User: The target is the TfoX/Sxy family DNA transformation protein from Oceanirhabdus seepicola.

Target sequence: MNNLSKVVNIGKSLEEKLNKVGINSYEELKYLGTNEVIIRLKNEGLEPCLNMSYAIEGAIKGVRWHGLSEGEKKRVREIFERVSQ

Starting antibody Fv: VH: QVQLLESGGKLVKPGGSLRLSCAASGFELDLYLLIWIRQAPGKGLEWISYINSDGGFTIYADSLMGRFTISRDNAKNSLYLQMNSLRTEDTAVYYCARADLYYYPASAGYERAEHWGQGTLVTVSS VL: DIVMTQSPLSLPVTPGEPASISCRSSQSSKNSRGRWNLEWYLQKPGQSPQLLIYLVSKRLSGVPDRFSGSGSGTDFTLKISRVEAEDAGVYYCMQSSIFPHTFGGGTKVEIK

Modelled complex:
């Protein structure tokens, strides 16, 4: 059973994008990590955005993405910007 | 130019500890997955450990029995392998490798080791 | 863990002739998505291993087209259509579908 639908911050649209890049479970999401997931979404042309990147990090950590610390957000933003160039 | 260079291999006694380093250049380490692979003298290759790009997830071969720890310091562009409780069977050349992942629709990403270091020799002997 | 068994262990080949190396897995081909991630590596004498083939049959850029990979289920094959002297070394298959990833035991190709 795909358990992404029960993960915080992961709605139907994000789940579909994750499935398209080969991520079908919370365990897969965790072992790849936010940086790799953003890279895959970009390379597949699924156009990740900054808010989606925060959603992924929050999902891995089990917190709503607005609950990420400023340091966590800064780290995610820096990776997102480098990948998006 | 992508380059990986292992260091720290030396002779240690059984039960000892040793830390290996892998210095990366020519790429941004924090965008890549990294692995350690070893090869005992005259033997085949053995995959031993994986670390994801931010260090938040690691996996080890069962044969290590929890004695090794992989880590990375992305600011220093370096990968590490801390080896504890060393045994004679840990004698090997240790390689670090950069994993480039691929995916195809409906499948997980795959590690493939395109870029390898030259290896560093660890000898565990009395 | 998945055991990858290679045969033959040693393969002497005359230059210009074909070579075939077998790799067999202890489990049928399943990751969580029903696909095998199988690679072939070559380790030339005194060198680090180099990747040749990934995803069963895809050649890495720069690998000569005399190398081809095939297979499904539990059985995989690396073929060299016309062996050259530079092809000497030990060939390893590796599955990267299920952690922990595992190498085959190796096949030594010798040019006679």
């Amino acid at each position: 059973m795909n358990n992404l639908s029960k993960v915080v911050n992961i709605g139907k649209s994000l789940e579909e994008k994750l499935n398209k890049v080969g991520i079908n479970s919370y365990e897969e999401l965790k072992y790849l990590g936010t940086n790799e997931v953003i890279i895959r979404l970009k390379n597949e042309g699924l156009e990740p955005c900054l808010n989606m990147s925060y959603a992924i990090e929050g999902a891995i950590k089990g917190v709503r993405w607005h609950g990420l610390s400023e340091g966590e957000k800064k780290r995610v933003r820096e990776i997102f910007e480098r990948v998006s160039q | 130019q992508v380059q990986l260079l292992e260091s720290g291999g030396k002779l240690v006694k059984p039960g000892g500890s040793l830390r290996l380093s892998c210095a990366a250049s020519g790429f941004e380490l924090d965008l890549y997955l990294l692995i350690w692979i070893r090869q005992a003298p005259g033997k085949g290759l053995e995959w031993i450990s994986y670390i994801n790009s931010d260090g938040g997830f690691t996996i080890y071969a069962d044969s290590l029995m929890g004695r090794f720890t992989i880590s990375r310091d992305n600011a220093k562009n370096s990968l590490y392998l801390q080896m504890n409780s060393l045994r004679t069977e840990d004698t090997a050349v240790y390689y670090c490798a950069r994993a480039d992942l691929y995916y195809y629709p409906a499948s997980a990403g795959y590690e493939r080791a395109e870029h390898w270091g030259q290896g560093t020799l660890v000898t565990v002997s009395s | 863990d998945i055991v990858m068994t290679q045969s033959p262990l040693s393969l002497p080949v005359t230059p210009g002739e074909p070579a075939s190396i077998s790799c067999r897995s202890s489990q049928s081909s399943k990751n969580s998505r029903g696909r095998w991630n199988l690679e072939w590596y070559l380790q030339k004498p005194g060198q680090s291993p180099q990747l040749l083939i990934y995803l069963v049959s895809k050649r890495l850029s720069g690998v000569p087209d005399r190398f081809s990979g095939s297979g499904s289920g539990t059985d995989f094959t690396l073929k060299i259509s016309r062996v050259e002297a530079e092809d000497a070394g030990v060939y390893y298959c590796m599955q990267s579908s299920i952690f922990p990833h595992t190498f085959g035991g190796g096949t030594k190709v010798e040019i006679k």

Reply: Every structure and outcome here is a computed prediction, with no binding measurements behind it.

User: Number each chain sequentially, with H: and L: for the heavy and light chains and no prefix for the target. Suppose I introduce L:arginine 33 to aspartate, where the arginine grazes Gly22, Asn24 and Glu28. What happens to binding?

Reply: Predicted binding stays about the same, so the starting design remains the current lead. L:Asp33 makes no lasting contact, suggesting a peripheral position. Elsewhere, H:Ala106 gains a backbone hydrogen bond with Lys20, while H:Tyr103 leaves Val21.

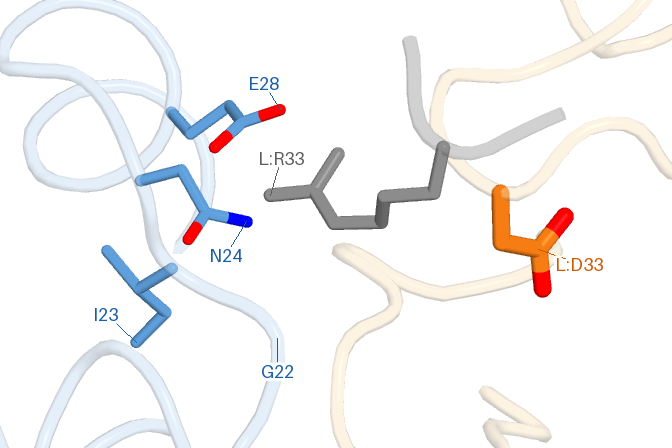
L:arginine 33 to aspartate near Gly22, Asn24 and Glu28, with the old side chain gray, the new orange and target residues blue. Each close-up shows one of several predicted models, with close polar atoms joined by dashes; the description keeps to bonds found in a majority of the models.

User: Up, down or flat: H:serine 53 to proline with H:alanine 106 to serine? H:Ser53 brushes Leu32, Asn35 and Glu36; H:Ala106 has no stable contact.

Reply: Down, in the prediction. The mutant has no reliable placement on the target. Proline may distort its loop, but the two edits cannot be separated.

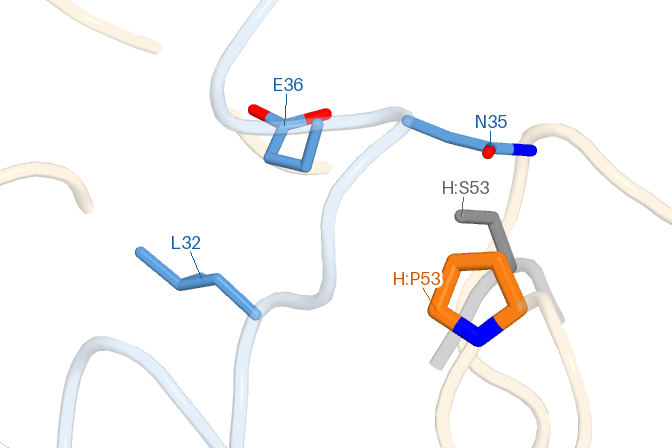
H:serine 53 to proline beside Leu32, Asn35 and Glu36.

User: Consider H:tyrosine 103 to glutamate. The tyrosine lies against Val21, Arg40 and Glu44, hydrogen bonding to the last. Does this raise, lower or preserve binding?

Reply: It lowers predicted binding, leaving no dependable complex. Glutamate probably sacrifices the ring's packing while bringing negative charge toward Glu44.

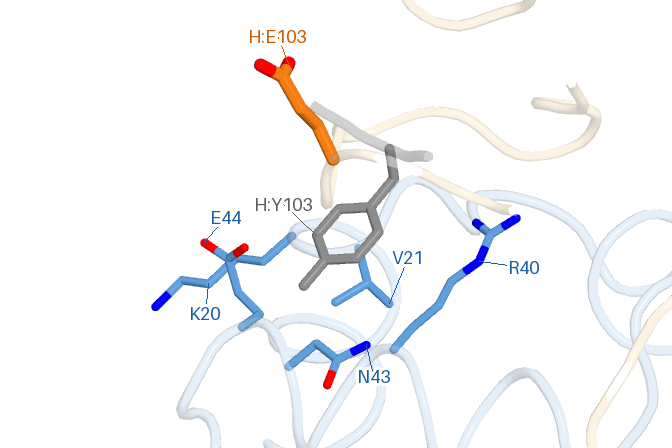
H:tyrosine 103 to glutamate, overlaid on the earlier pose, near Val21, Arg40 and Glu44.

User: What happens with H:serine 53 to leucine plus H:phenylalanine 57 to valine? The serine skims Leu32, Asn35 and Glu36; the phenylalanine rests on Lys30 and Tyr31.

Reply: Modelled binding decreases, and the docking becomes uncertain. Crowding by leucine or loss of the ring could be responsible.

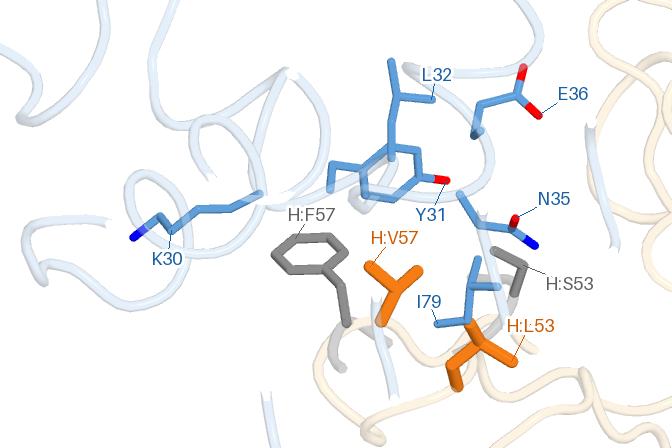
H:serine 53 to leucine and H:phenylalanine 57 to valine, with Lys30, Tyr31 and Asn35.

User: Up, down or flat for H:phenylalanine 57 to leucine alone, replacing that ring on Lys30 and Tyr31?

Reply: Down, as computed, with no trustworthy pose. Leucine is still hydrophobic, so the flat aromatic face probably matters.

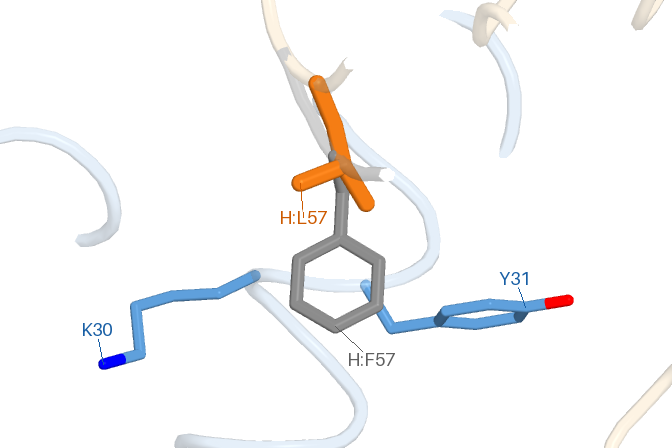
H:phenylalanine 57 to leucine beside Lys30 and Tyr31.

User: Consider H:serine 107 to glycine with H:glycine 109 to asparagine. H:Ser107 lightly touches Val21 and Gly22, and H:Gly109 grazes Arg40. Is binding raised, lowered or preserved?

Reply: Raised, in the prediction, and both edits enter the current lead. H:Asn109 hydrogen bonds to Arg40 and the Gly22 backbone and meets Leu32, while H:Gly107 only brushes Gly22 and Asn24. H:Glu111 gains a hydrogen bond to Tyr31 as H:Tyr50 loses its own. The asparagine's polar contacts are a plausible cause, though neither edit is isolated.

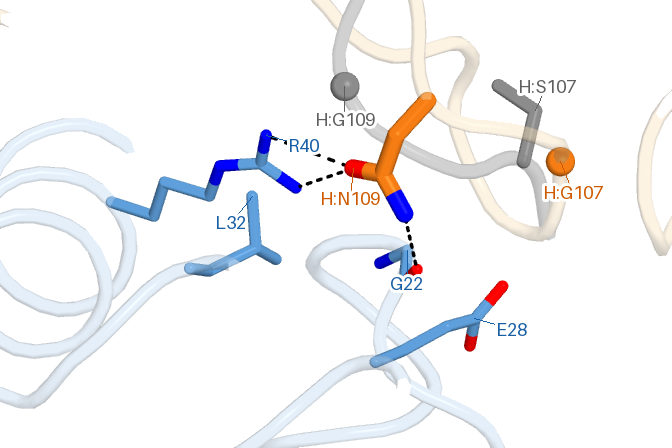
H:serine 107 to glycine and H:glycine 109 to asparagine, with Gly22, Leu32 and Arg40.

User: Suppose I introduce H:asparagine 52 to arginine and H:aspartate 54 to leucine. H:Asn52 hydrogen bonds to the backbone of Lys30 and Tyr31; H:Asp54 forms a salt bridge with Arg75 near the like-charged Glu57. What happens?

Reply: Predicted binding falls sharply, and no convincing complex emerges. Leucine cannot keep the salt bridge, and arginine may be too long for those backbone bonds; either could contribute.

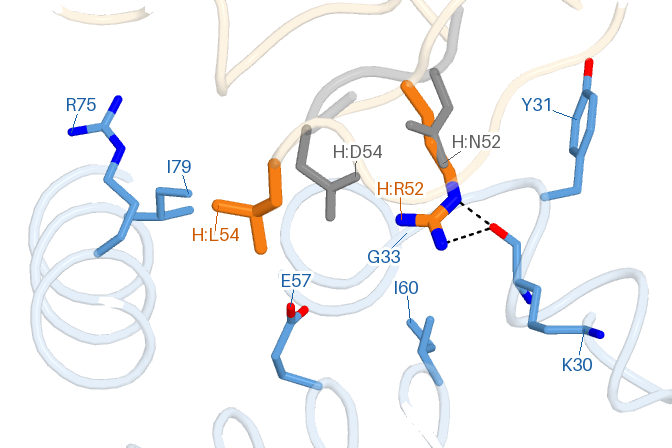
H:asparagine 52 to arginine and H:aspartate 54 to leucine, with Lys30, Tyr31, Glu57 and Arg75.

User: Up, down or flat: H:leucine 101 to phenylalanine, where leucine sits against Leu32 and Glu36?

Reply: Up, as modelled, making this mutant the current lead. H:Phe101 contacts Tyr31 and Leu32, a hydrophobic patch that likely suits a ring. H:Tyr50 regains its hydrogen bond to the Tyr31 backbone, while H:Asn52 and H:Glu111 lose their bonds to that residue.

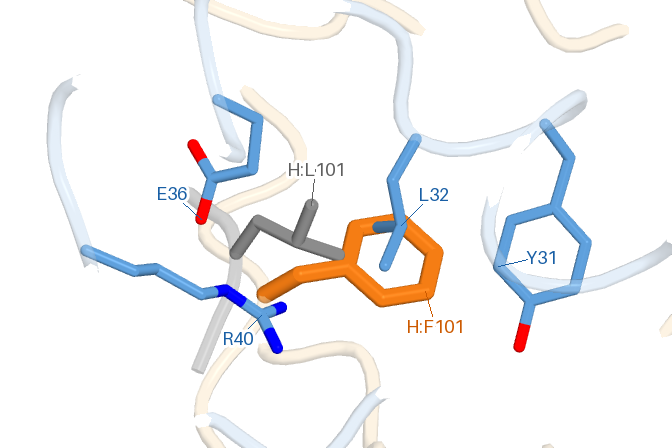
H:leucine 101 to phenylalanine among Tyr31, Leu32 and Glu36.

User: Consider H:asparagine 109 to proline. The asparagine now hydrogen bonds to Glu28, Arg40 and the Gly22 backbone. Does this raise, lower or preserve binding?

Reply: It greatly lowers expected binding, leaving the pose unresolved. Proline lacks the side-chain amide for those bonds and may also bend the loop unfavorably.

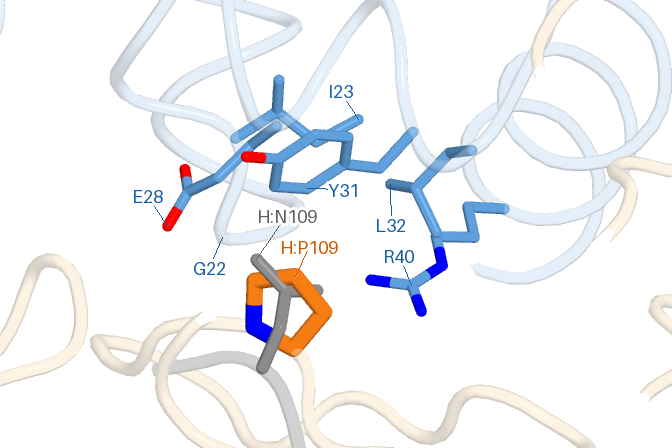
H:asparagine 109 to proline near Gly22, Glu28 and Arg40.

User: What happens with L:phenylalanine 99 to leucine? The ring leans on Tyr31.

Reply: Predicted binding decreases. L:Leu99 still reaches Tyr31, as H:Leu33 and H:Glu111 now do; H:Phe101 picks up Glu36 and H:Tyr103 loses Gly22. The added contacts apparently cannot replace packing between two rings.

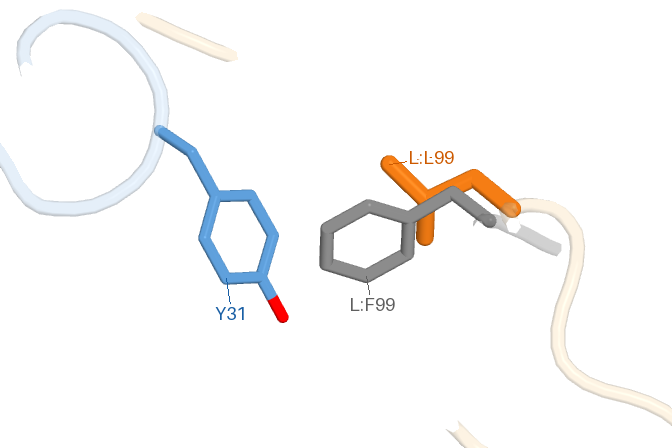
L:phenylalanine 99 to leucine beside Tyr31.

User: Up, down or flat: H:aspartate 54 to tyrosine with H:tyrosine 103 to alanine? H:Asp54 pairs with Arg75, and H:Tyr103 covers Val21, Gly22, Arg40 and Glu44.

Reply: Far down, by prediction, without a credible docking. Removing a salt bridge and a broad aromatic contact together probably costs too much, though their shares are unknown.

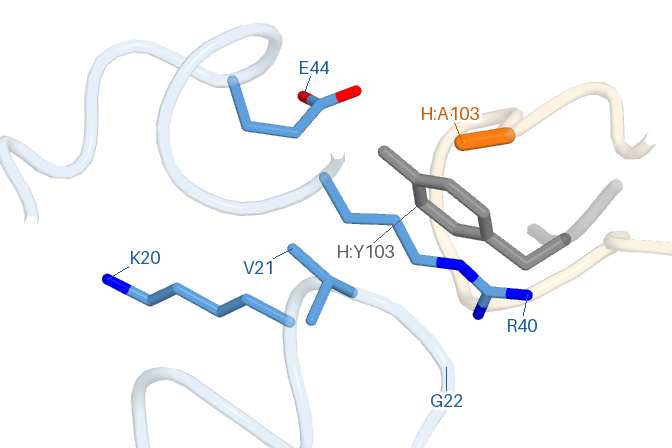
H:tyrosine 103 to alanine, overlaid on the earlier pose, near Val21, Gly22, Arg40 and Glu44.

User: Consider H:phenylalanine 57 to tyrosine, at the contact with Lys30 and Tyr31. Is binding raised, lowered or preserved?

Reply: Raised, as computed, and the edit joins the current lead. H:Tyr57 keeps both contacts and adds a hydrogen bond to Glu27, while H:Asp54 settles against Arg75. The hydroxyl likely adds a polar anchor without giving up the ring.

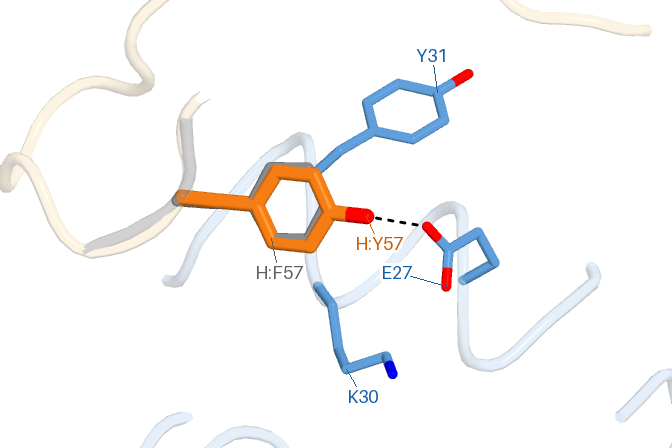
H:phenylalanine 57 to tyrosine with Glu27, Lys30 and Tyr31.

User: Suppose I introduce L:phenylalanine 99 to leucine in this background, again replacing the ring on Tyr31. What happens?

Reply: Modelled binding decreases steeply. Leucine keeps the contact, and H:Phe101 and H:Glu111 also engage Tyr31. Aromatic shape may matter, but the contacts don't explain so large a drop.

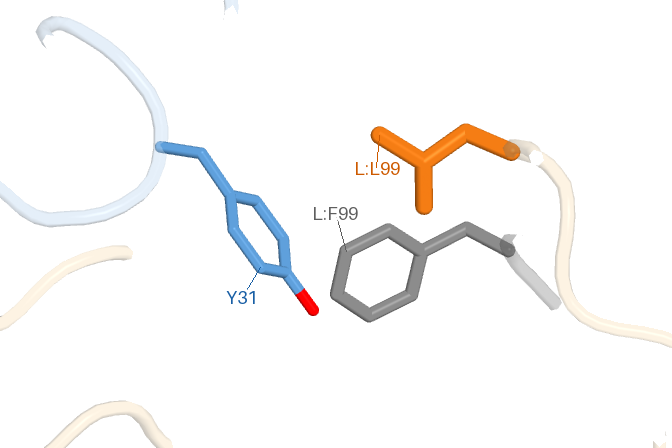
L:phenylalanine 99 to leucine next to Tyr31.

User: Up, down or flat: H:aspartate 54 to serine with H:tyrosine 57 to phenylalanine? The aspartate bridges to Arg75; the tyrosine bonds to Glu27 and rests on Lys30 and Tyr31.

Reply: Far down, in the prediction. H:Ser54 merely grazes Asn35, and H:Phe57 keeps its packing without the Glu27 bond. H:Ser53 loses packing against Asn35, while H:Phe101 gains Tyr31. The lost polar links together probably outweigh any relief from repulsion by Glu57.

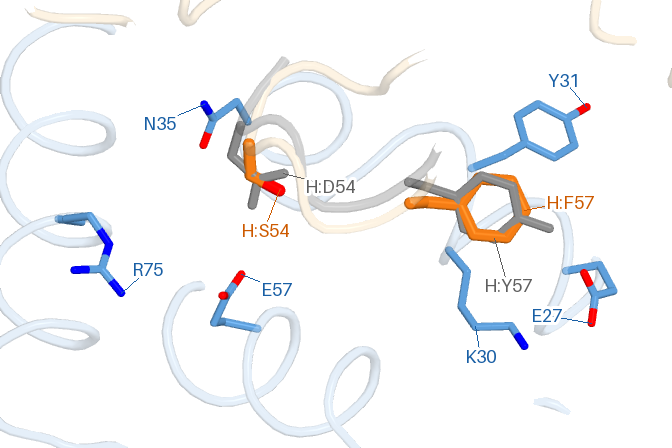
H:aspartate 54 to serine and H:tyrosine 57 to phenylalanine, with Glu27, Tyr31, Asn35 and Arg75.

User: Consider H:tyrosine 110 to glycine, where the tyrosine has no persistent target contact. Does it raise, lower or preserve binding?

Reply: It raises predicted binding, and this mutant becomes the current lead. Glycine makes no lasting contact either, so contacts don't explain the gain. The loop may simply settle more easily.

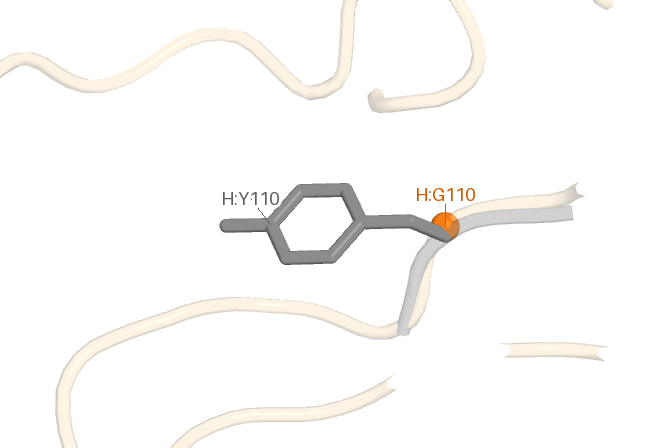
H:tyrosine 110 to glycine, with no target residue close enough to draw.

User: With that glycine in place, what happens on introducing L:phenylalanine 99 to leucine at the Tyr31 contact?

Reply: Expected binding drops sharply. Leucine still touches Tyr31 and no other contacts change, which again suggests a preference for the ring.

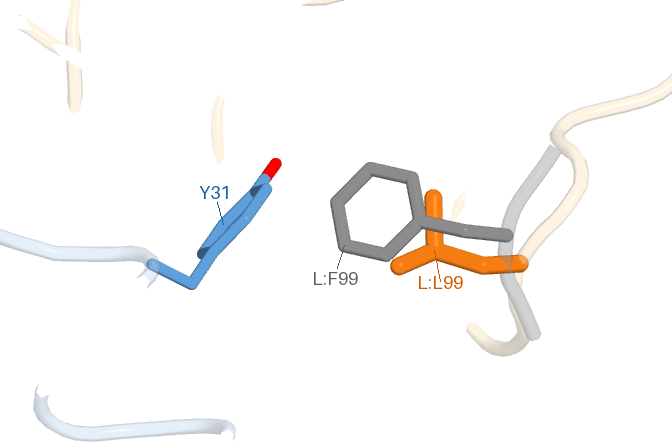
L:phenylalanine 99 to leucine alongside Tyr31.

User: Up, down or flat: H:phenylalanine 101 to tryptophan with L:phenylalanine 99 to lysine? They currently rest on Leu32 and Tyr31, respectively.

Reply: Far down, as modelled. H:Trp101 spreads over Val21, Gly22, Ile23, Leu32 and Arg40, with a backbone hydrogen bond to Arg40. L:Lys99 retains Tyr31, and H:Asn52 gains contacts from Lys30 to Leu32, but H:Asn109 loses its bonds to Glu28 and Arg40. Tryptophan may displace the asparagine, and lysine may be a poor substitute for a ring; neither is tested alone.

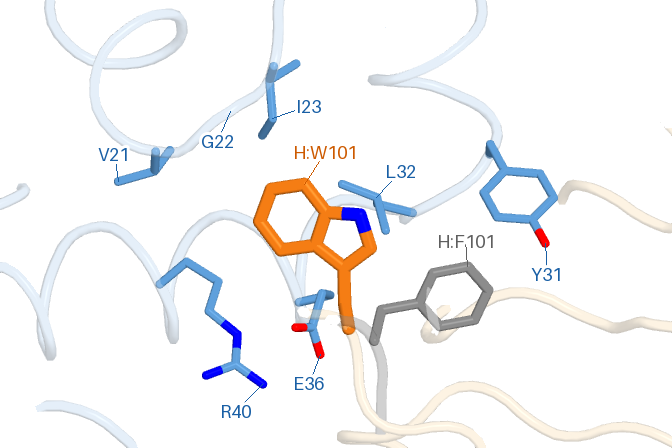
H:phenylalanine 101 to tryptophan among Val21, Gly22, Ile23, Leu32 and Arg40.

User: Which design comes out best overall?

Reply: The current lead, predicted to bind far better than the start. It carries H:phenylalanine 57 to tyrosine, H:leucine 101 to phenylalanine, H:serine 107 to glycine, H:glycine 109 to asparagine and H:tyrosine 110 to glycine.

Its sequence: VH: QVQLLESGGKLVKPGGSLRLSCAASGFELDLYLLIWIRQAPGKGLEWISYINSDGGYTIYADSLMGRFTISRDNAKNSLYLQMNSLRTEDTAVYYCARADFYYYPAGANGERAEHWGQGTLVTVSS VL: DIVMTQSPLSLPVTPGEPASISCRSSQSSKNSRGRWNLEWYLQKPGQSPQLLIYLVSKRLSGVPDRFSGSGSGTDFTLKISRVEAEDAGVYYCMQSSIFPHTFGGGTKVEIK

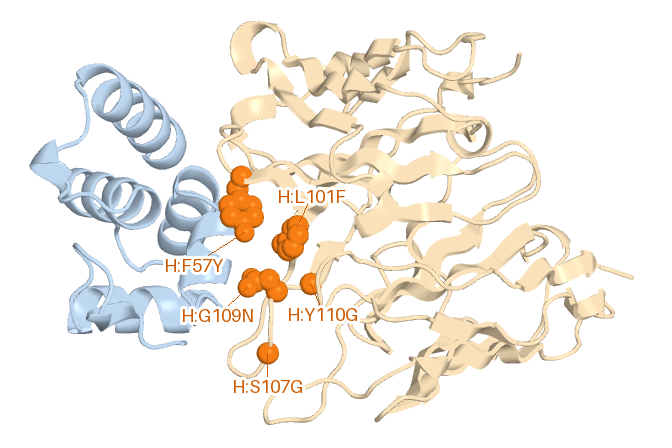
The whole final complex, with the target pale blue, the binder pale orange and changed side chains as orange spheres.

User: What does this target want from a binder?

Reply: The predictions favor aromatic rings around Tyr31 and Leu32: L:Phe99, H:Phe101 and H:Tyr57, whose hydroxyl also reaches Glu27. They favor another ring, H:Tyr103, across Val21, Arg40 and Glu44, and a compact amide, H:Asn109, linking Gly22, Glu28 and Arg40, with the small H:Gly110 beside it. In the modelled complex, the unedited H:Glu28 and H:Asp30 pair with Arg82, and H:Leu31 covers Ile39 and Ile79.

They disfavor trading those rings for aliphatic or charged side chains, or H:Asn109 for proline. Replacing H:Asn52, H:Ser53 or H:Asp54, or enlarging H:Phe101, also fares poorly, but that evidence comes only from paired edits, and the final model no longer shows the H:Asp54 salt bridge. More contacts alone do not ensure better predicted binding.